Minibinder design against a Bacillota restriction endonuclease subunit S

The target is restriction endonuclease subunit S from Bacillota, and the sequence used here may cover only one domain. The binding site is a largely hydrophobic helical surface with an adjoining loop, and the binder is a helical protein of 90 residues. All structures and binding changes described here are computational predictions, not experimental observations.

Target sequence: MSEVTTCFDNLRVPVTASDRVPGKIPYYGANGIQDYVSGYTHSGEFVLIAEDGANDLNDYPIQYVNGAIWVNNHAHVIAGYKEKLENKFLSYSLKTVKMSTFIVGSGRSKLNLKALLEIPISMPNHDEQCCIGKFIETIDKTITLHQ

Starting binder: MESEREFLEKLKPFALWLFVGNSRLWRALSPEGKAELMELYEAALRNEEARRRFFEIIAEKFRRRIDDTELSSEEKREIFREALEEIERL

This is the structural model for those sequences.
């Protein structure tokens, strides 16, 4: 992963609930959206993956995002290199990984950045990644509509 | 009769195994074989008749496309067996 992704963890800003200014921007923690705030830490296309505090290691918290977001210090923020690793495909690839294999040492449910960047990802060509990612997303959206 | 939701919930893990897991089957397919499979998946999203026949048709297409590879007969048999096992888990 390290050869094909960029990490944006340095832009993360934790804010306690009492200090948050209400707004329309999703505020992300380890397990997804915790609040909606004014302002953002990141803007663009990213994959968020829990660093610590994941609720379920067998359904590991991973989100694809595109837009303005606020991210605290409990989720990693990564993106694939343009035209090398498509971000929807990346999010689905990470969802197939057994994360317990890469969670080690201190902080028993912590996926540190070094371990994250060492996860092997299969890389079909970029056009295939785009088609696969869109196809799986269509399945997910269709399932949600039947709820 | 299988509902669309039940079909899609089976389809998702199979598609993840095949495409995202970069299965031996997916790696063995030609670009044309890959395109044909993606079209079949897309058709299954659009209509009930395609969904009903999906796994029957996909098993036939796996056999045909594996046979067109340069793999040994033993490798072809093993790849097809793995694909059938994944279909049977659905």
């Amino acid at each position: 992963m390290s050869e094909v992704t960029t990490c944006f963890d340095n832009l993360r800003v934790p804010v306690t609930a009492s200090d948050r200014v209400p707004g329309k921007i999703p505020y992300y923690g380890a397990n997804g959206i915790q609040d909606y705030v004014s302002g953002y830490t990141h803007s663009g296309e990213f994959v968020l993956i829990a660093e610590d505090g994941a609720n379920d290691l067998n359904d590991y918290p991973i989100q694809y995002v595109n837009g303005a977001i606020w991210v605290n210090n409990h989720a990693h923020v990564i993106a694939g290199y343009k035209e090398k690793l498509e971000n929807k495909f990346l999010s689905y690839s990470l969802k197939t990984v057994k994360m317990s294999t890469f969670i080690v040492g201190s902080g028993r449910s912590k996926l540190n950045l070094k371990a994250l960047l060492e996860i092997p990802i299969s890389m079909p060509n970029h056009d295939e990644q785009c088609c696969i990612g869109k196809f799986i997303e269509t399945i997910d959206k269709t399932i949600t509509l039947h709820q | 009769m299988e509902s669309e939701r039940e079909f899609l919930e089976k389809l998702k893990p199979f598609a993840l195994w095949l495409f995202v897991g970069n299965s031996r089957l997916w790696r063995a397919l030609s670009p044309e074989g890959k395109a044909e499979l993606m079209e079949l998946y897309e058709a299954a999203l659009r209509n009930e008749e395609a969904r009903r026949r999906f796994f029957e048709i996909i098993a036939e297409k796996f056999r045909r496309r594996i046979d067109d590879t340069e793999l040994s007969s033993e490798e072809k048999r093993e790849i097809f067996r793995e694909a059938l096992e994944e279909i049977e888990r659905l």

At the start, the binder's first helix lays Leu8, Leu11, Leu16 and Phe19 along target Ile132, Phe135, Ile136, Ile139 and Ile143, while its third helix gathers around target Phe135. Binder Lys12 and Lys34 form salt bridges with target Asp140 and Glu128, respectively. Each design is made from, and compared with, the best one so far, called the template.

Relative to the template, F19L/L45S is predicted to bind far worse. In the template, binder Phe19 rests on target Ile132 and Phe135, and binder Leu45 on target Phe135 and Thr138. The variant cannot be placed reliably, but trading these for a smaller and a polar side chain probably strips hydrophobic cover from Phe135.

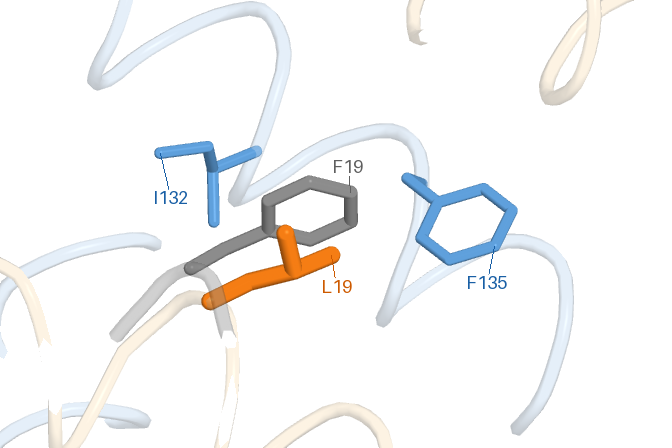
F19L, with the old side chain in gray, the new one in orange, and target Ile132 and Phe135 in blue. In every panel, a dashed line is a polar contact in that particular model; some don't hold up in repeat predictions, and the text doesn't count them.

In the L11K/V20A variant, the binder's predicted hold on the target is much weaker. Binder Leu11 normally meets target Ile139, and binder Val20 meets target Ser93. The new binding geometry is uncertain, and either a charge beside the isoleucine or lost bulk at position 20 could be responsible.

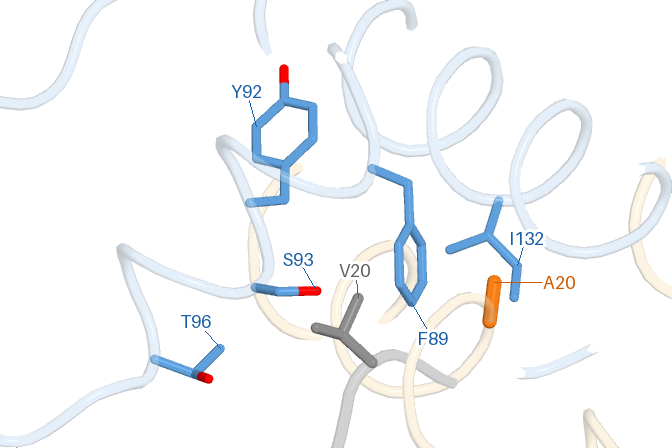
V20A laid onto the template's pose, with target Phe89, Tyr92, Ser93, Thr96 and Ile132.

Adding N22L/Y41L to the binder is expected to weaken binding. The template sets its loop residue Asn22 against target Ser122 and its Tyr41 against target Phe135. No dependable pose emerges, so the loss of a polar loop contact or of an aromatic pairing is only a possible explanation.

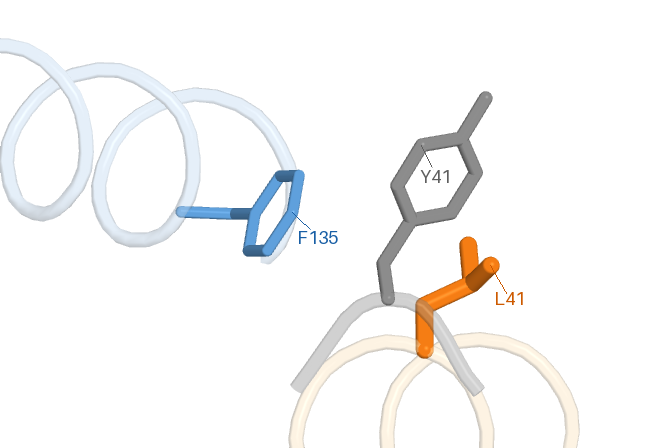
Y41L laid onto the template's pose, with target Phe135.

Modelling of R5L/R65L against the target places it above the template. Binder Arg5 only grazes target His146, whereas Leu5 settles against both Ile143 and His146, plausibly lengthening the first helix's hydrophobic face. Binder position 65 has no lasting target contact before or after, though its contribution cannot be separated. This design becomes the template.

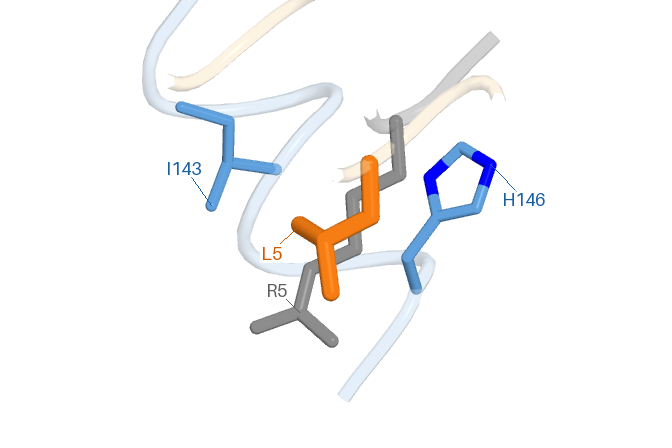
R5L beside target Ile143 and His146.

Against the new template, V20T/I57K is predicted to bind worse. Binder Val20 sits on target Ser93 and Thr96, while Thr20 only brushes Thr96 and Ser122. Threonine is shaped like valine, so its polarity may be the difficulty. Binder position 57 makes no steady target contact, but could matter through the fold.

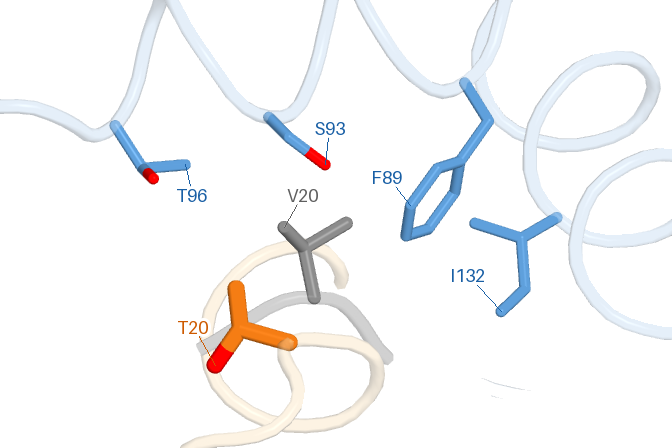
V20T with target Phe89, Ser93, Thr96 and Ile132.

With L5F/E42M, the binder's modelled hold is weaker. Binder Phe5 lies against target Gln147, giving up the leucine's contacts with Ile143 and His146, which suggests the ring fits that spot poorly. Binder Met42 touches target Phe135 just as the glutamate does.

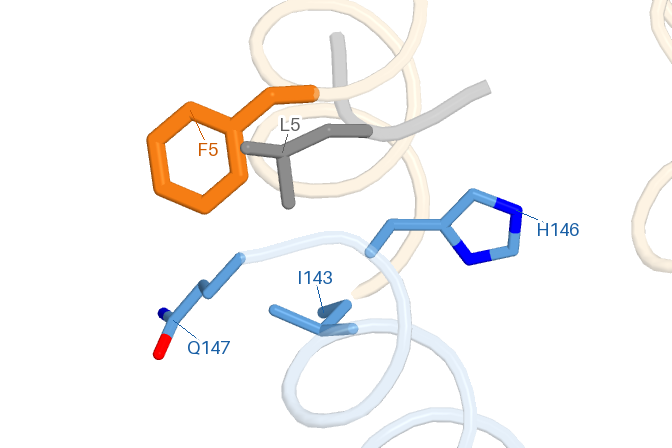
L5F with target Ile143, His146 and Gln147.

Adding V20I is expected to make binding weaker. Binder Ile20 keeps the valine's contacts with target Ser93 and Thr96 and also reaches Phe89, Tyr92 and Ile132. The wider contact does not explain the decline, although an extra carbon might crowd a snug space.

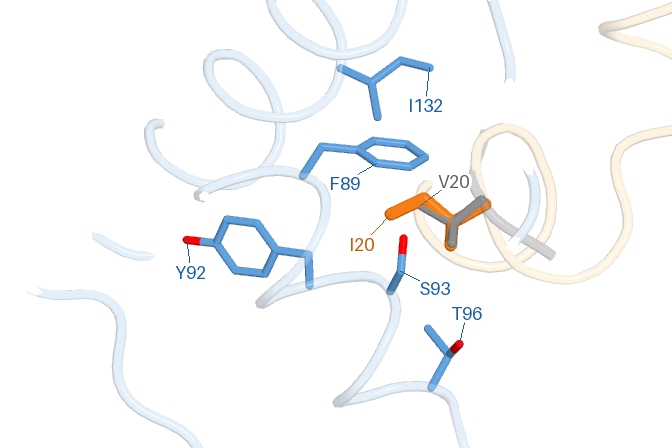
V20I among target Phe89, Tyr92, Ser93, Thr96 and Ile132.

The prediction for L16K puts it far below the template. Binder Lys16 touches target Thr96 and Ile136, as the leucine does. With the partners unchanged, the likely cost is drawing a charged group out of water into a largely nonpolar setting.

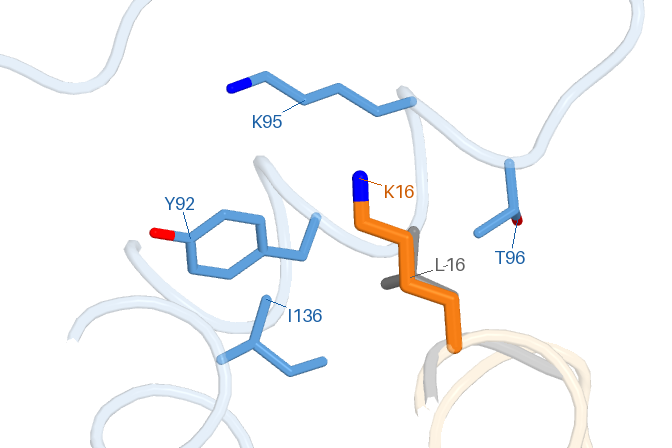
L16K with target Tyr92, Lys95, Thr96 and Ile136.

Compared with the template, V20S is predicted to bind far worse. Binder Ser20 gains a backbone hydrogen bond to target Ser122 but loses the valine's packing against Ser93 and Thr96. The bond appears to be poor compensation for that nonpolar bulk.

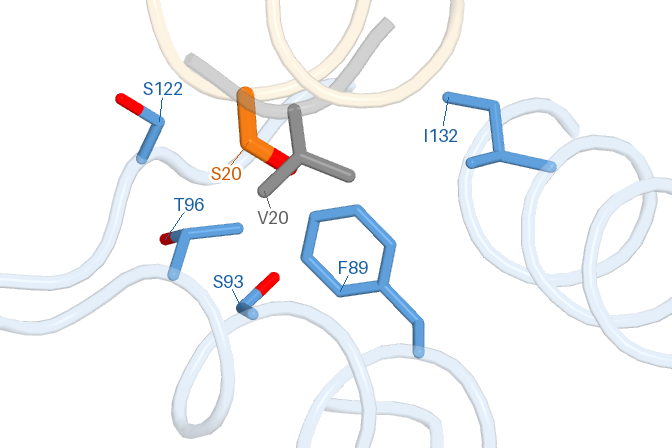
V20S with target Phe89, Ser93, Thr96, Ser122 and Ile132.

In the E42P variant, the computed hold on the target is weaker. Binder position 42 loses its contact with target Phe135, and binder Leu45 leaves target Ile139, although binder Met38 picks up target Cys131. Proline cannot donate a backbone hydrogen bond and probably distorts the third helix.

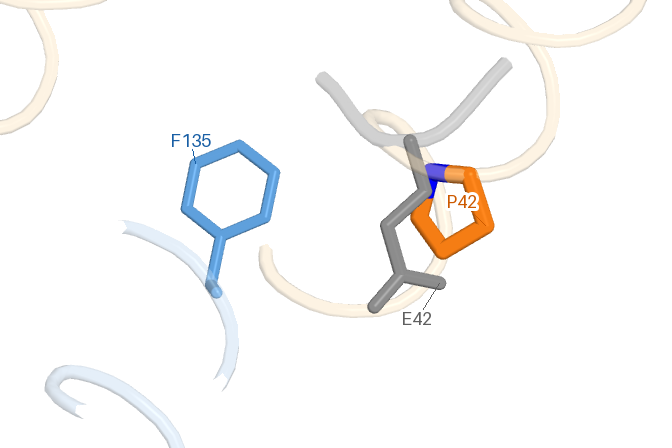
E42P beside target Phe135.

Adding L16I/Y41F is expected to make binding much tighter. Binder Ile16 meets target Thr96 and Ile136 more lightly than the leucine does, and binder Phe41 keeps the tyrosine's contact with target Phe135. Elsewhere, binder Ala15, Val20 and Asn22 gain contacts with target Phe135, Ile136 and Pro124, respectively. The changed branching, the removed hydroxyl or both may let the binder seat better. Both substitutions enter the template.

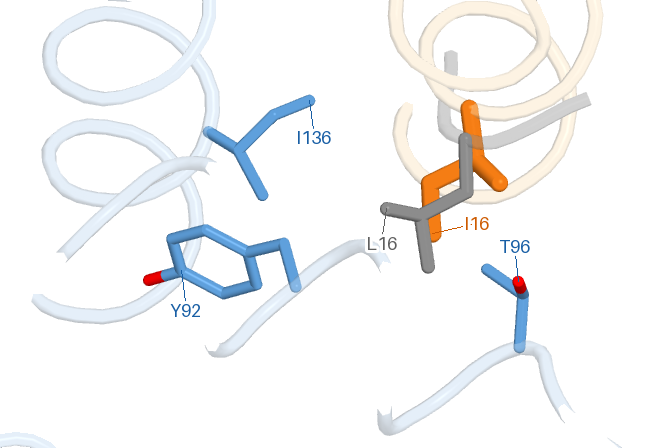
L16I with target Tyr92, Thr96 and Ile136.

Modelling places V20T/F41H far below this template. Binder Thr20 keeps target Ser93 but trades Ile136 for Phe89 and Tyr92, while binder His41 stays on target Phe135. Binder Ile16 gains target Tyr92 and Ile136, but the newly acquired contacts of binder Ala15 and Asn22 disappear. Both substitutions add polarity, which probably suits these positions poorly.

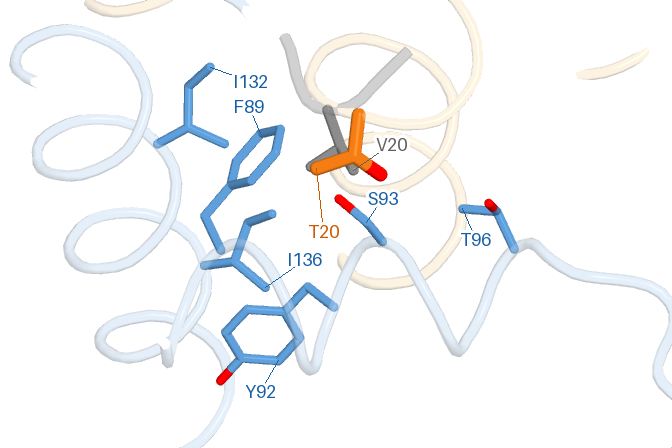
V20T with target Phe89, Tyr92, Ser93, Thr96, Ile132 and Ile136.

Relative to the template, K12R is predicted to bind better. Like the lysine, binder Arg12 lies against target Ile139 and forms a salt bridge with Asp140. Binder Ile16 now packs against target Ile136, and binder Asn22 hydrogen-bonds to target Ser122. Arginine's broad guanidinium group may pair with the aspartate in a geometry that favors these contacts. The substitution is carried forward.

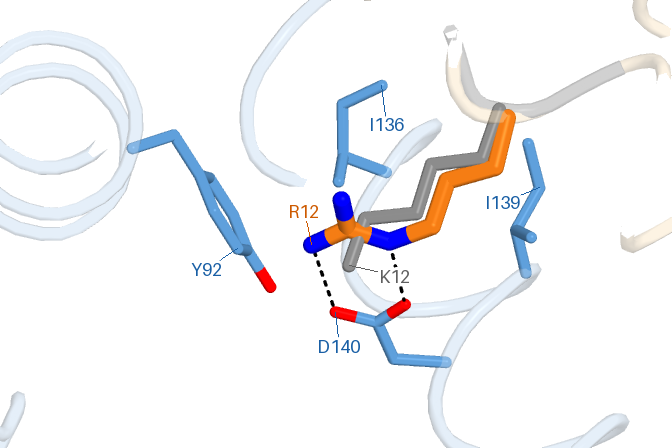
K12R with target Tyr92, Ile136, Ile139 and Asp140.

In the R12K/G33A variant, the predicted hold is much weaker. Binder Lys12 keeps the bridge to target Asp140 but lies near the positive charge of target Lys95. Binder Val20, Asn22 and Trp26 lose their packing against target Ile136, Pro124 and Glu128, respectively. Repulsion may contribute, as may an internal effect of binder Ala33, which, like the glycine, has no steady target contact.

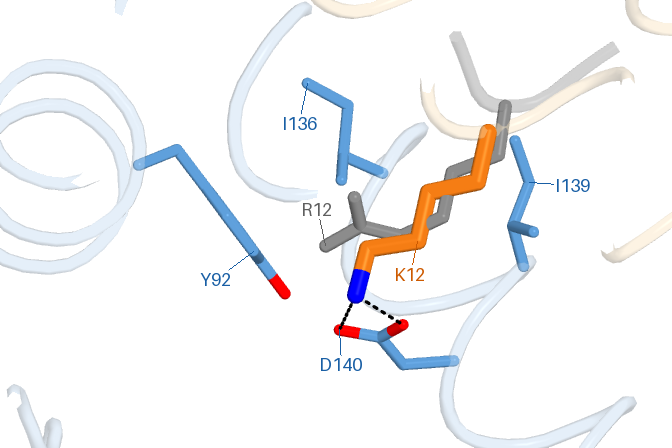
R12K with target Tyr92, Ile136, Ile139 and Asp140.

Adding V20T/G21K is expected to weaken binding greatly. In the template, binder Val20 nestles against target Tyr92, Ser93 and Ile136, and binder Gly21 skims target Ser122. The variant's placement is unreliable, but added polarity at position 20 and a long, charged neighbor are both plausible causes.

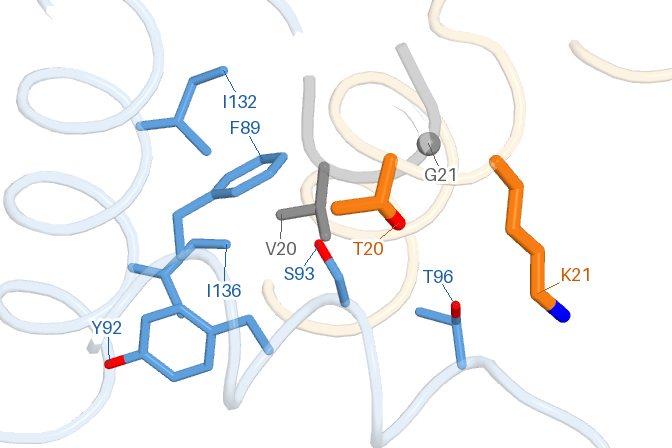
V20T/G21K with target Phe89, Tyr92, Ser93, Thr96, Ile132 and Ile136.

The calculation for R12K/R27L places it below the template. Binder Lys12 retains target Ile139 and Asp140 and adds Ile136, while binder Leu27 grazes target Ser122, where the arginine has no steady contact. Binder Trp26 and Met38 gain target Ile132, but the packing lost in R12K/G33A is lost again. That recurrence suggests Arg12 helps position the wider interface.

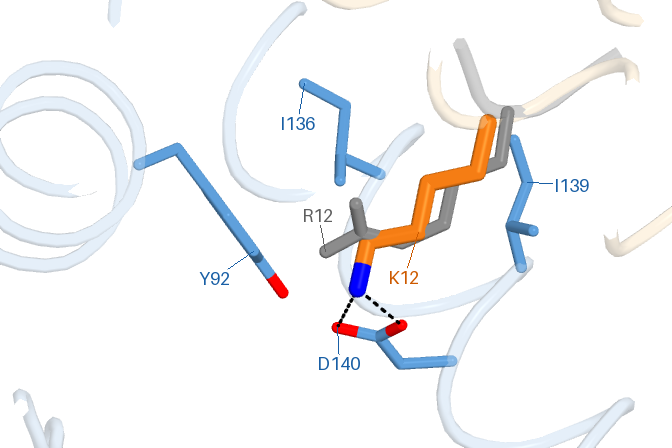
R12K near target Tyr92, Ile136, Ile139 and Asp140.

The best design overall is R5L/K12R/L16I/Y41F/R65L. It is predicted to bind far better than the starting binder, and its interface is modelled with confidence.

Final binder: MESELEFLEKLRPFAIWLFVGNSRLWRALSPEGKAELMELFEAALRNEEARRRFFEIIAEKFRRLIDDTELSSEEKREIFREALEEIERL

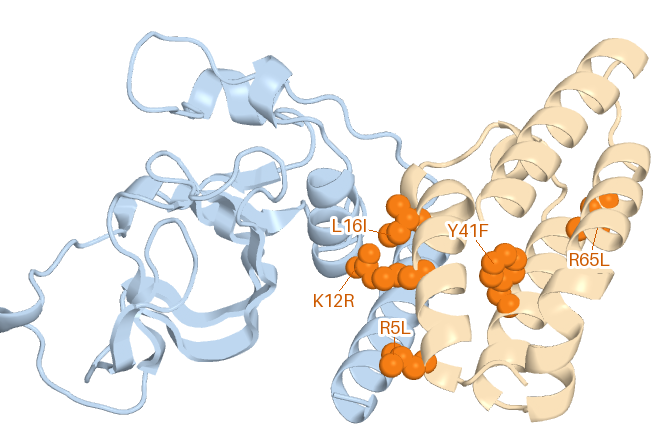
The final complex, with the target in pale blue, the binder in pale orange and the side chains that differ from the start as orange spheres.

For this target, the predictions favor a continuous nonpolar helix face, with binder Leu5, Leu8, Leu11, Ala15, Ile16 and Phe19 covering the target from Ile132 to His146. Target Phe135 is a hub, also enclosed by binder Met38, Phe41, Glu42 and Leu45. Isoleucine at binder position 16 and phenylalanine at 41 are supported as a pair. Binder position 20 favors the compact, nonpolar valine, with both isoleucine and serine faring worse on their own.

Around this core, the predictions prefer arginine to lysine at binder position 12, opposite target Asp140. The best design also has polar links from binder Glu4 to target His146, binder Asn22 to target Ser122, and binder Trp26 and Lys34 to target Glu128, though none is tested alone. The changes to avoid in the binder are lysine at position 16 and proline at 42 and, on the less direct evidence of paired substitutions, a bulky ring at 5, charge at 11, and smaller or more polar side chains around target Phe135.